# Reviewing an antibody Fv against a Propionibacterium Imm50 family immunity protein

The surface this Fv covers on the Imm50 family immunity protein from Propionibacterium combines a patch of strands, a short stretch of helix and neighbouring loops. The strands present aromatic, aliphatic and polar side chains, while the helix carries both positive and negative charge.

Target sequence: MRRSNVEYPLHDWWAANISGSRGLFEVFGGRPANLDAAVCNAIRFDPFPSSAFLEIELADFPDEPPPRWVSNEYDTVALKIQMTGCHDLSASGTLEPCSITITPSTEGNYTVLASDNFNFSFAAKYSLISTMRAIKSSRTNGQFEIG

Starting Fv: VH: EVQLQQSGPELVQPGASVKISCKTSGYPIIFLYMHWVKQSHGKSLEWIGGIDAAFDFTSYKQSFKDKATLTVDKSSSTAYMELNSLTSEDSAVYYCATTTLDYWGQGTLVTVSA VL: DILLTQSPAILSVSPGERVSFSCRASQSIGTAVHWFQQRINGSPRLLIEYASTLASGIPSRFSGSGSGTDFTLTINSVESEDIADYYCQQYYKEPLTFGSGTKLEIK

Co-folded model of the target and the binder:
């Protein structure tokens, strides 16, 4: 699929090096969607291969959302992120939705930190946005569409 | 750990098209963003564009938008670049490189006979 | 587009000497600079990412520094295998751009 010449930021963006992030950039009208106040609602760790699967609701939302999102009254972007080469996993606390930070590491990997009453951290080598969907917030009682 | 193997050299006539392949191994291509870079003899490196296989998004430097077409075949883990309407100015070595430009293919020499 | 100016075009040094390569950006780009080595007939090889982080498998004699607009690659003790062209590249935004390169020669 061919795209217009759009200035894609490679700096100071949590998703810049994540596969699929250009789709996220385009949905946000050619700007980097931020992770501020995003909520991680689900996490799954698989030991073989060492993988993590995150379900994240962004607080950020496109200024000019796709027409389909407007007609369905969606107000929240939900992402599924798959990470591989995971290591240094730590988790503790009460199972509930938590805040999340994703940071590029010094060796081209990712460091993922989640905090609140449920805490986890891990490092990962590769990352992919496997699903990007719009949903209605809070009124869905925690339900997410699987893409 | 990721390895990129490009197709062999091409000798072509002006006006023809060429399709260069870049086969990945070590990790599924869907986890990678693939950049393409041109290097003319005696000149620096010039970014052509890149492709994000996850949602089939491409990005091109403006000067290459009508010259290059980037695609990915996920089932074979192979990225492709097609160059059209070739002229002698397109004679160069072309590289594929991953996400942060951390892994590079061996290069594909394209020579356009003038 | 962000222009990267490398100087000098050629550096000639003796084995064991310390050498520094300069790269200047046309605008502030934070630390979003990568450095590459390209030996004759070889592909570019990532040396330094994000101005100062040594890439995997790169010898510790290589180092990088700088932020904003001025960036430096340093080889603390040049070896004969370091004969190559060296490029800086901004990883701040697309389109990606490269400097014109500095050739390292050993006397």

Binder residues are marked VH or VL, and numbering runs sequentially along each chain instead of following an antibody scheme. At the start, VH covers target Y126 and L128 on the strands, S19 in a loop and R22 on the helix. VL mainly meets the loops around target L10, N17 and T106.

None of these designs has been made or assayed; structures and outcomes alike are computed. Each variant is built on the baseline, the best design so far, and compared with it.

## VH I30E, VH T100L and VL Y92W

Predicted binding is improved by VH I30E, VH T100L and VL Y92W, which form the new baseline. VH E30 keeps the backbone hydrogen bond to target S19 but gives up packing against L128. VH L100, in CDR-H3, only grazes target N17 and G108. VL W92 still rests on target H11 and bonds to it through the backbone, though the bond to L10 is gone. These contacts do not explain the gain.

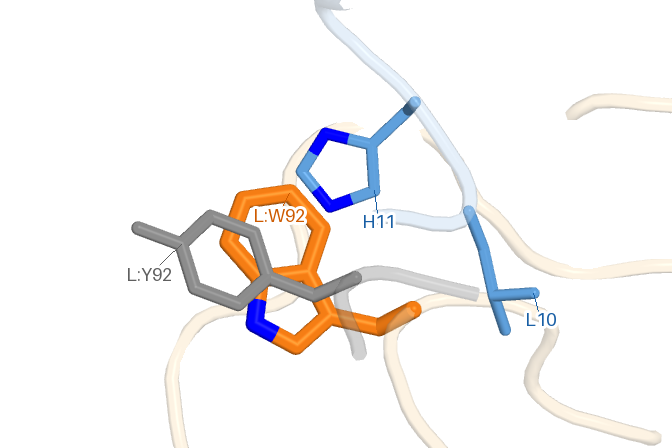
VL Y92W beside target L10 and H11, with the old side chain in gray, the new one in orange and target residues in blue. These views use one predicted model apiece and draw its polar contacts as dashes; only those that persist from model to model count as bonds in the text.

## VH Y27M, VH F31L and VL Y50W

The variant with VH Y27M, VH F31L and VL Y50W comes out far behind in the prediction and is dropped. In CDR-H1, VH F31 spreads over target Q82, T84, Y126, S127 and L128, whereas leucine reaches only L128. VH M27 stays against target Y126 but loses the tyrosine's packing and hydrogen bond with T84. VL W50 meets target T106 as before, so thinner coverage of the strands is the likelier cause.

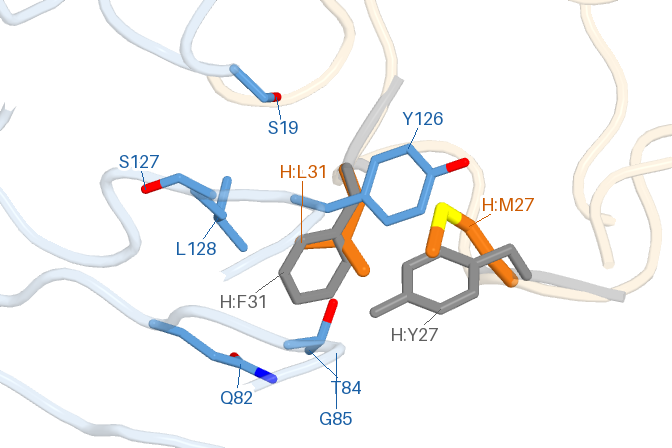
VH F31L and Y27M with target Q82, T84, Y126 and L128.

## VL W92Y

Reverting with VL W92Y alone leaves predicted binding essentially unchanged, and the baseline keeps tryptophan. Either ring lies against target H11, and the backbone hydrogen bond persists. This suggests that the earlier gain comes from one or both VH mutations.

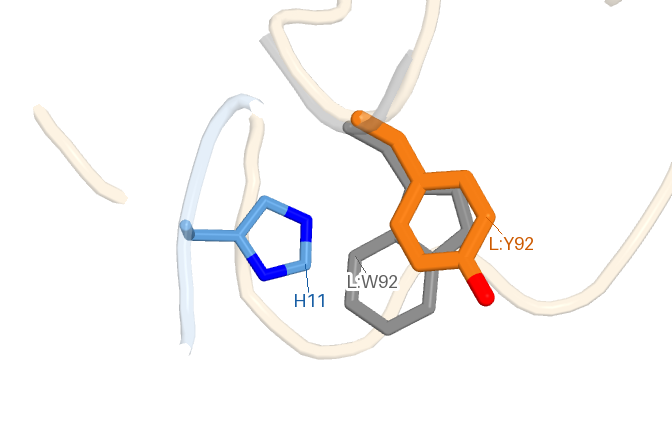
VL W92Y next to target H11.

## VH F31L, VH Y103N and VL L96F

With VH F31L, VH Y103N and VL L96F, predicted binding is sharply reduced, so the baseline stands. The variant cannot be placed reliably on the target, leaving its contacts unknown. In the baseline, VH Y103 only brushes target Y126, as VL L96 does target L10. Losing the broadly packed VH F31 ring is the leading suspect, though it is not isolated.

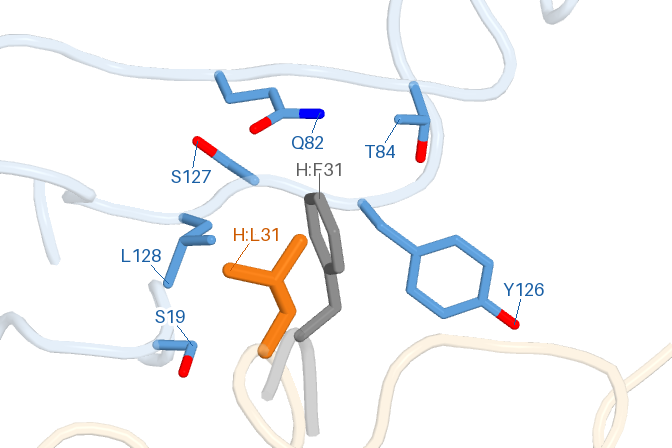
VH F31L laid onto the baseline pose, near target Q82, T84, Y126 and L128.

## VH F31V, Y33E and A54W

VH F31V, Y33E and A54W put the design far behind in the prediction and are discarded. No dependable binding geometry emerges, but the baseline suggests several problems. Valine is probably too short to cover the strands as VH F31 does, and tryptophan may crowd the spot where VH A54 meets target S19. Glutamate removes the VH Y33 ring from target R22, and its complementary charge does not rescue the combination.

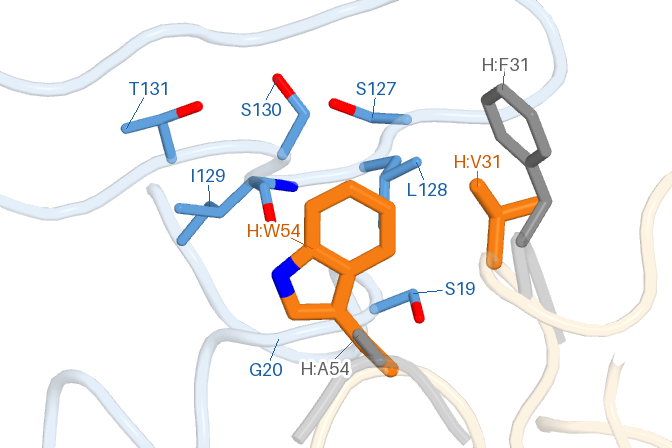
VH F31V and A54W superimposed on the baseline pose, with target S19, G20 and S127 through T131.

## VH L32I, D52N and F57Y

Predicted binding is greatly reduced by VH L32I, D52N and F57Y, and none is kept. The variant's position on the target is uncertain. In the baseline, VH D52 in CDR-H2 hydrogen-bonds to target S19 and the G20 backbone, a role that neutral asparagine may fill less well. VH L32 lies against target Y126 and VH F57 against target R22 and E26, so altered branching or an added hydroxyl could also interfere.

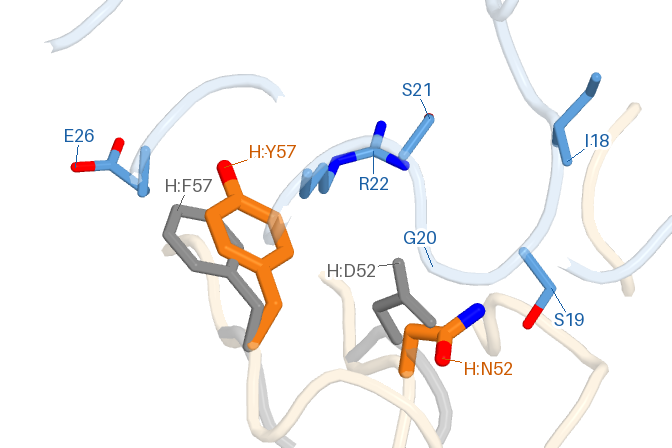
VH D52N and F57Y laid onto the baseline pose, beside target S19, G20, R22 and E26.

## VH Y33R, VL Y50F and VL Y91F

The combination of VH Y33R, VL Y50F and VL Y91F comes out behind in the prediction and is set aside. VH R33 still contacts target R22 but brings a like charge close to it. Nearby, VH D52 loses its hydrogen bonds to target S19 and G20. Without a hydroxyl, VL F91 loses the bond to target N17, and it only skims L10. VL F50 remains on target T106. Repulsion and lost hydrogen bonds are both plausible costs.

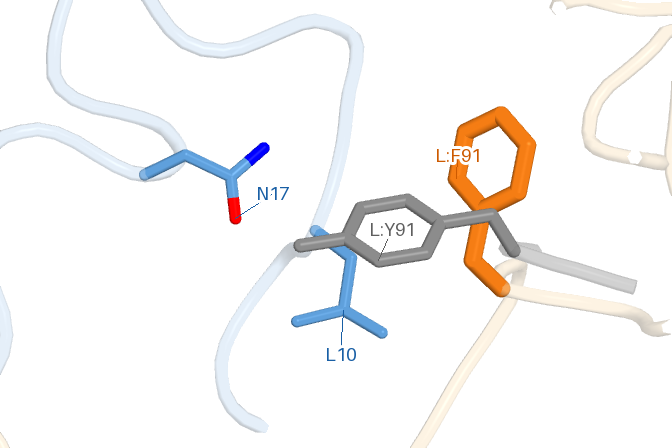
VL Y91F with target L10 and N17.

## VH Y33F, VH F57Y and VL E94N

Together, VH Y33F, VH F57Y and VL E94N leave predicted binding much reduced, and the baseline holds. The modelled complex is too uncertain to read. All three original residues meet target R22: the VH rings pack against it, while VL E94 forms a salt bridge. Asparagine cannot supply that negative charge, which may explain the drop, although VH F57Y also recurs from an earlier large loss.

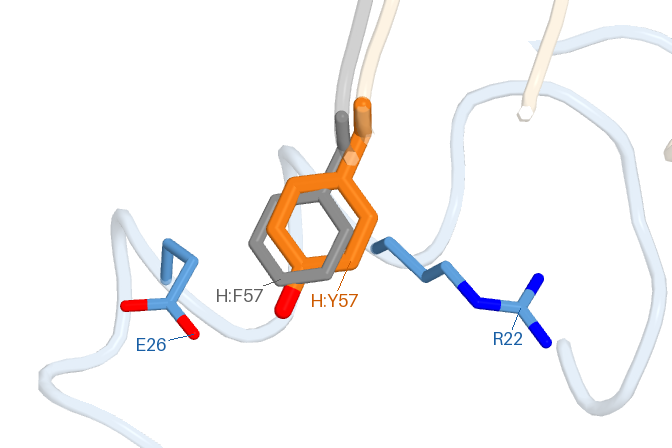
VH F57Y near target R22 and E26.

## VH Y33F and F57I

Pairing VH Y33F with F57I comes out ahead in the prediction, and both enter the baseline. VH F33 keeps a ring against target R22, while VH I57 contacts target G23 as well as R22 and E26. Nonpolar side chains may suit the hydrocarbon stems of these charged helix residues. The gain comes despite VH D52 losing its bond to target S19. It also points to VH F57Y or VL E94N as the more likely liability in the preceding variant.

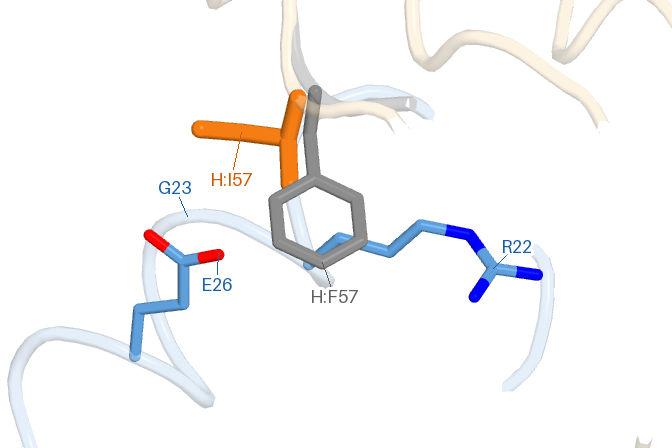
VH F57I with target R22, G23 and E26.

## VL S56R

VL S56R makes no appreciable difference to predicted binding and is not adopted. The serine, in CDR-L2, has no lasting target contact. Arginine approaches the similarly charged target K125, and VH F55 loses contact with target I129. The like charge may be tolerated because solvent screens it at the interface edge.

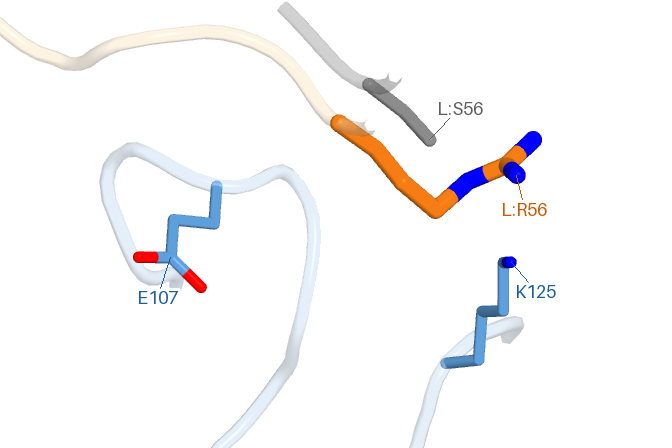
VL S56R near target E107 and K125.

## VH E30I, VH Y103D and VL E49K

With VH E30I, VH Y103D and VL E49K, predicted binding is improved, and all are carried forward. Restoring VH I30 recovers packing on target L128. In the framework, VL E49 sits at the fringe of target T106 and E107, whereas lysine lies against E107 and hydrogen-bonds to its backbone. A positive charge plausibly suits that acidic neighbour better. VH position 103 makes no persistent contact before or after. The individual contributions cannot be separated.

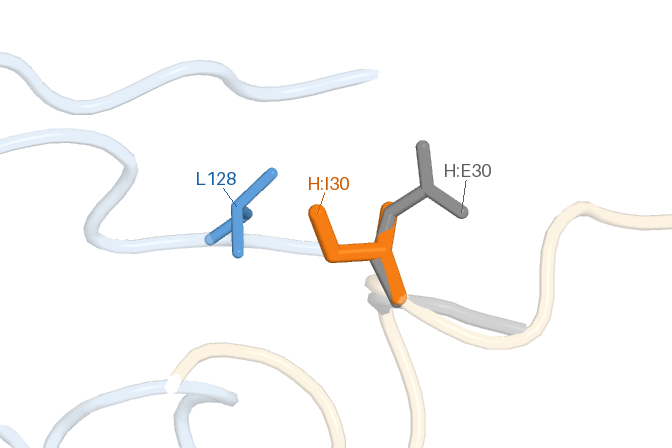
VH E30I beside target L128.

## VH L32F

On its own, VH L32F comes out ahead in the prediction and joins the baseline. The leucine has only glancing contact with target S19 and Y126, while phenylalanine packs against Y126. VH V2 also settles on target Y126 and VH L100 on target N17, although VH Y27 loses its hydrogen bond to target T84. The gain belongs to this mutation, probably through fuller enclosure of the target tyrosine.

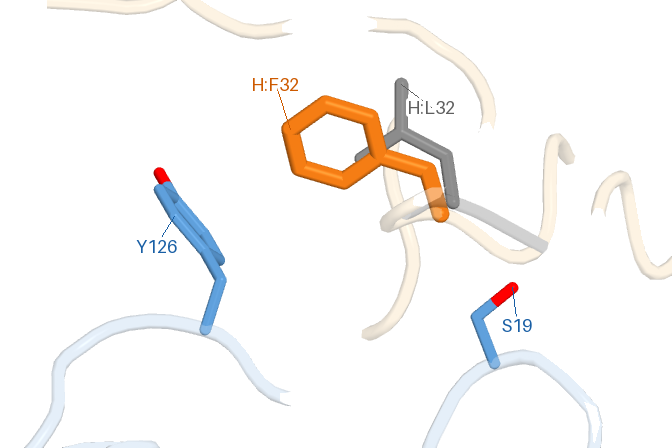
VH L32F with target S19 and Y126.

## VH F31L, F33T and I57F

Predicted binding is reduced by VH F31L, F33T and I57F, so the baseline is retained. Of the strand patch, VH L31 holds only target Y126, and VH T33 no longer rests on target R22. VH F57 still covers the helix. VH V2, Y27 and L100 also lose packing, which renewed contact between VH D52 and target S19 does not offset. Removal of the CDR-H1 rings is the likely cost.

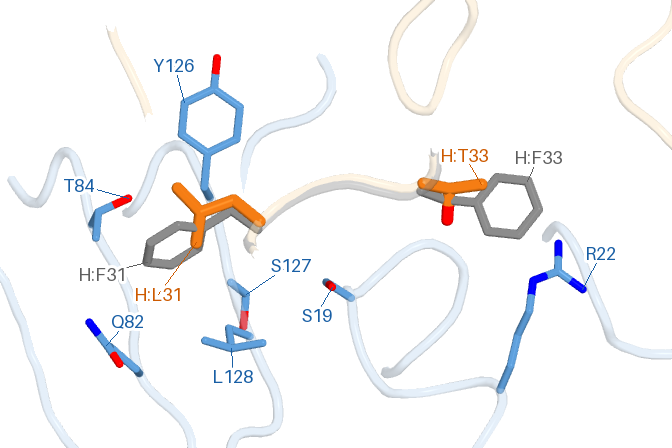
VH F31L and F33T with target R22, Q82, T84, Y126 and L128.

## VH Y27N, F31S and F32Y

The variant carrying VH Y27N, F31S and F32Y falls behind in the prediction and is not kept. VH N27 loses target T84 and scarcely reaches Y126. VH S31 leaves the strands altogether, just brushing target S19. VH Y32 maintains packing on target Y126, so the small polar replacements more probably account for the loss.

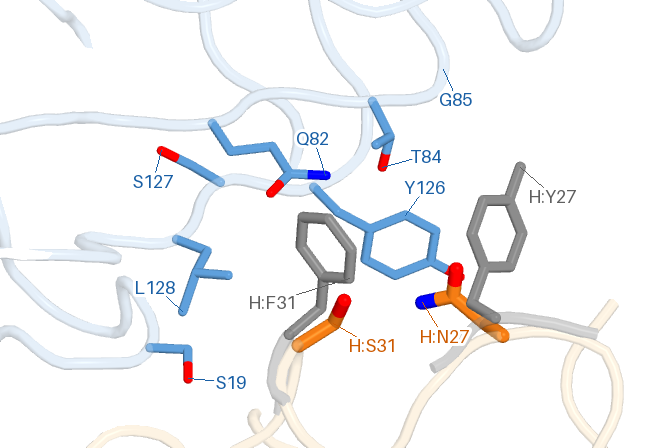
VH F31S and Y27N with target S19, T84, Y126 and L128.

## VH L32F, Y33F, F57I, T100L and Y103D with VL E49K and Y92W

The best design is the baseline established by VH L32F. It comes out far ahead of the starting Fv in the prediction, with a confidently modelled interface.

Final Fv: VH: EVQLQQSGPELVQPGASVKISCKTSGYPIIFFFMHWVKQSHGKSLEWIGGIDAAFDITSYKQSFKDKATLTVDKSSSTAYMELNSLTSEDSAVYYCATTLLDDWGQGTLVTVSA VL: DILLTQSPAILSVSPGERVSFSCRASQSIGTAVHWFQQRINGSPRLLIKYASTLASGIPSRFSGSGSGTDFTLTINSVESEDIADYYCQQYWKEPLTFGSGTKLEIK

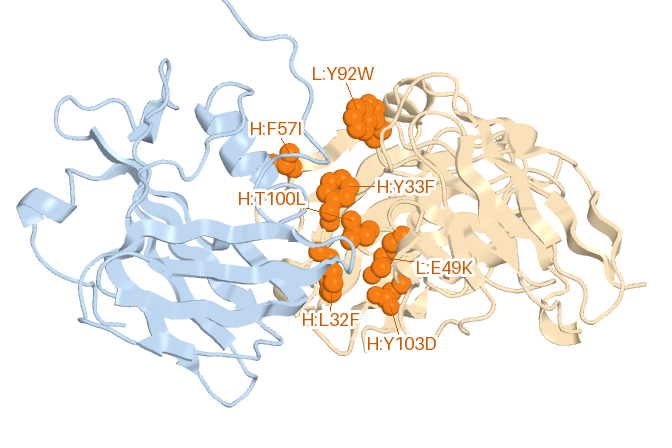
The final complex, with the target in pale blue, the binder in pale orange and side chains that differ from the start as orange spheres.

On the strands, the predictions favor broad aromatic coverage: VH F31 across target Q82, T84 and Y126 through L128, with VH Y27 and F32 against target Y126 and aliphatic VH I30 on target L128. VH L32F is the only gain isolated to a single mutation. Every variant that shrinks VH F31 falls behind, though always alongside other mutations.

Around target R22, they favor nonpolar VH F33 and I57, with acidic VH D52 bonding to the target backbone and VL E94 supplying the salt bridge. On the loops, the favored design uses the VL Y91 hydroxyl at target N17 and a lysine at VL 49 against target E107. Either tyrosine or tryptophan at VL 92 serves against target H11.

On the evidence of combined mutations, the predictions argue against smaller side chains at VH 31, non-aromatic ones at VH 27, charged or small ones at VH 33, and tyrosine at VH 57. They also disfavor removing the VL Y91 hydroxyl or neutralizing VH D52 or VL E94.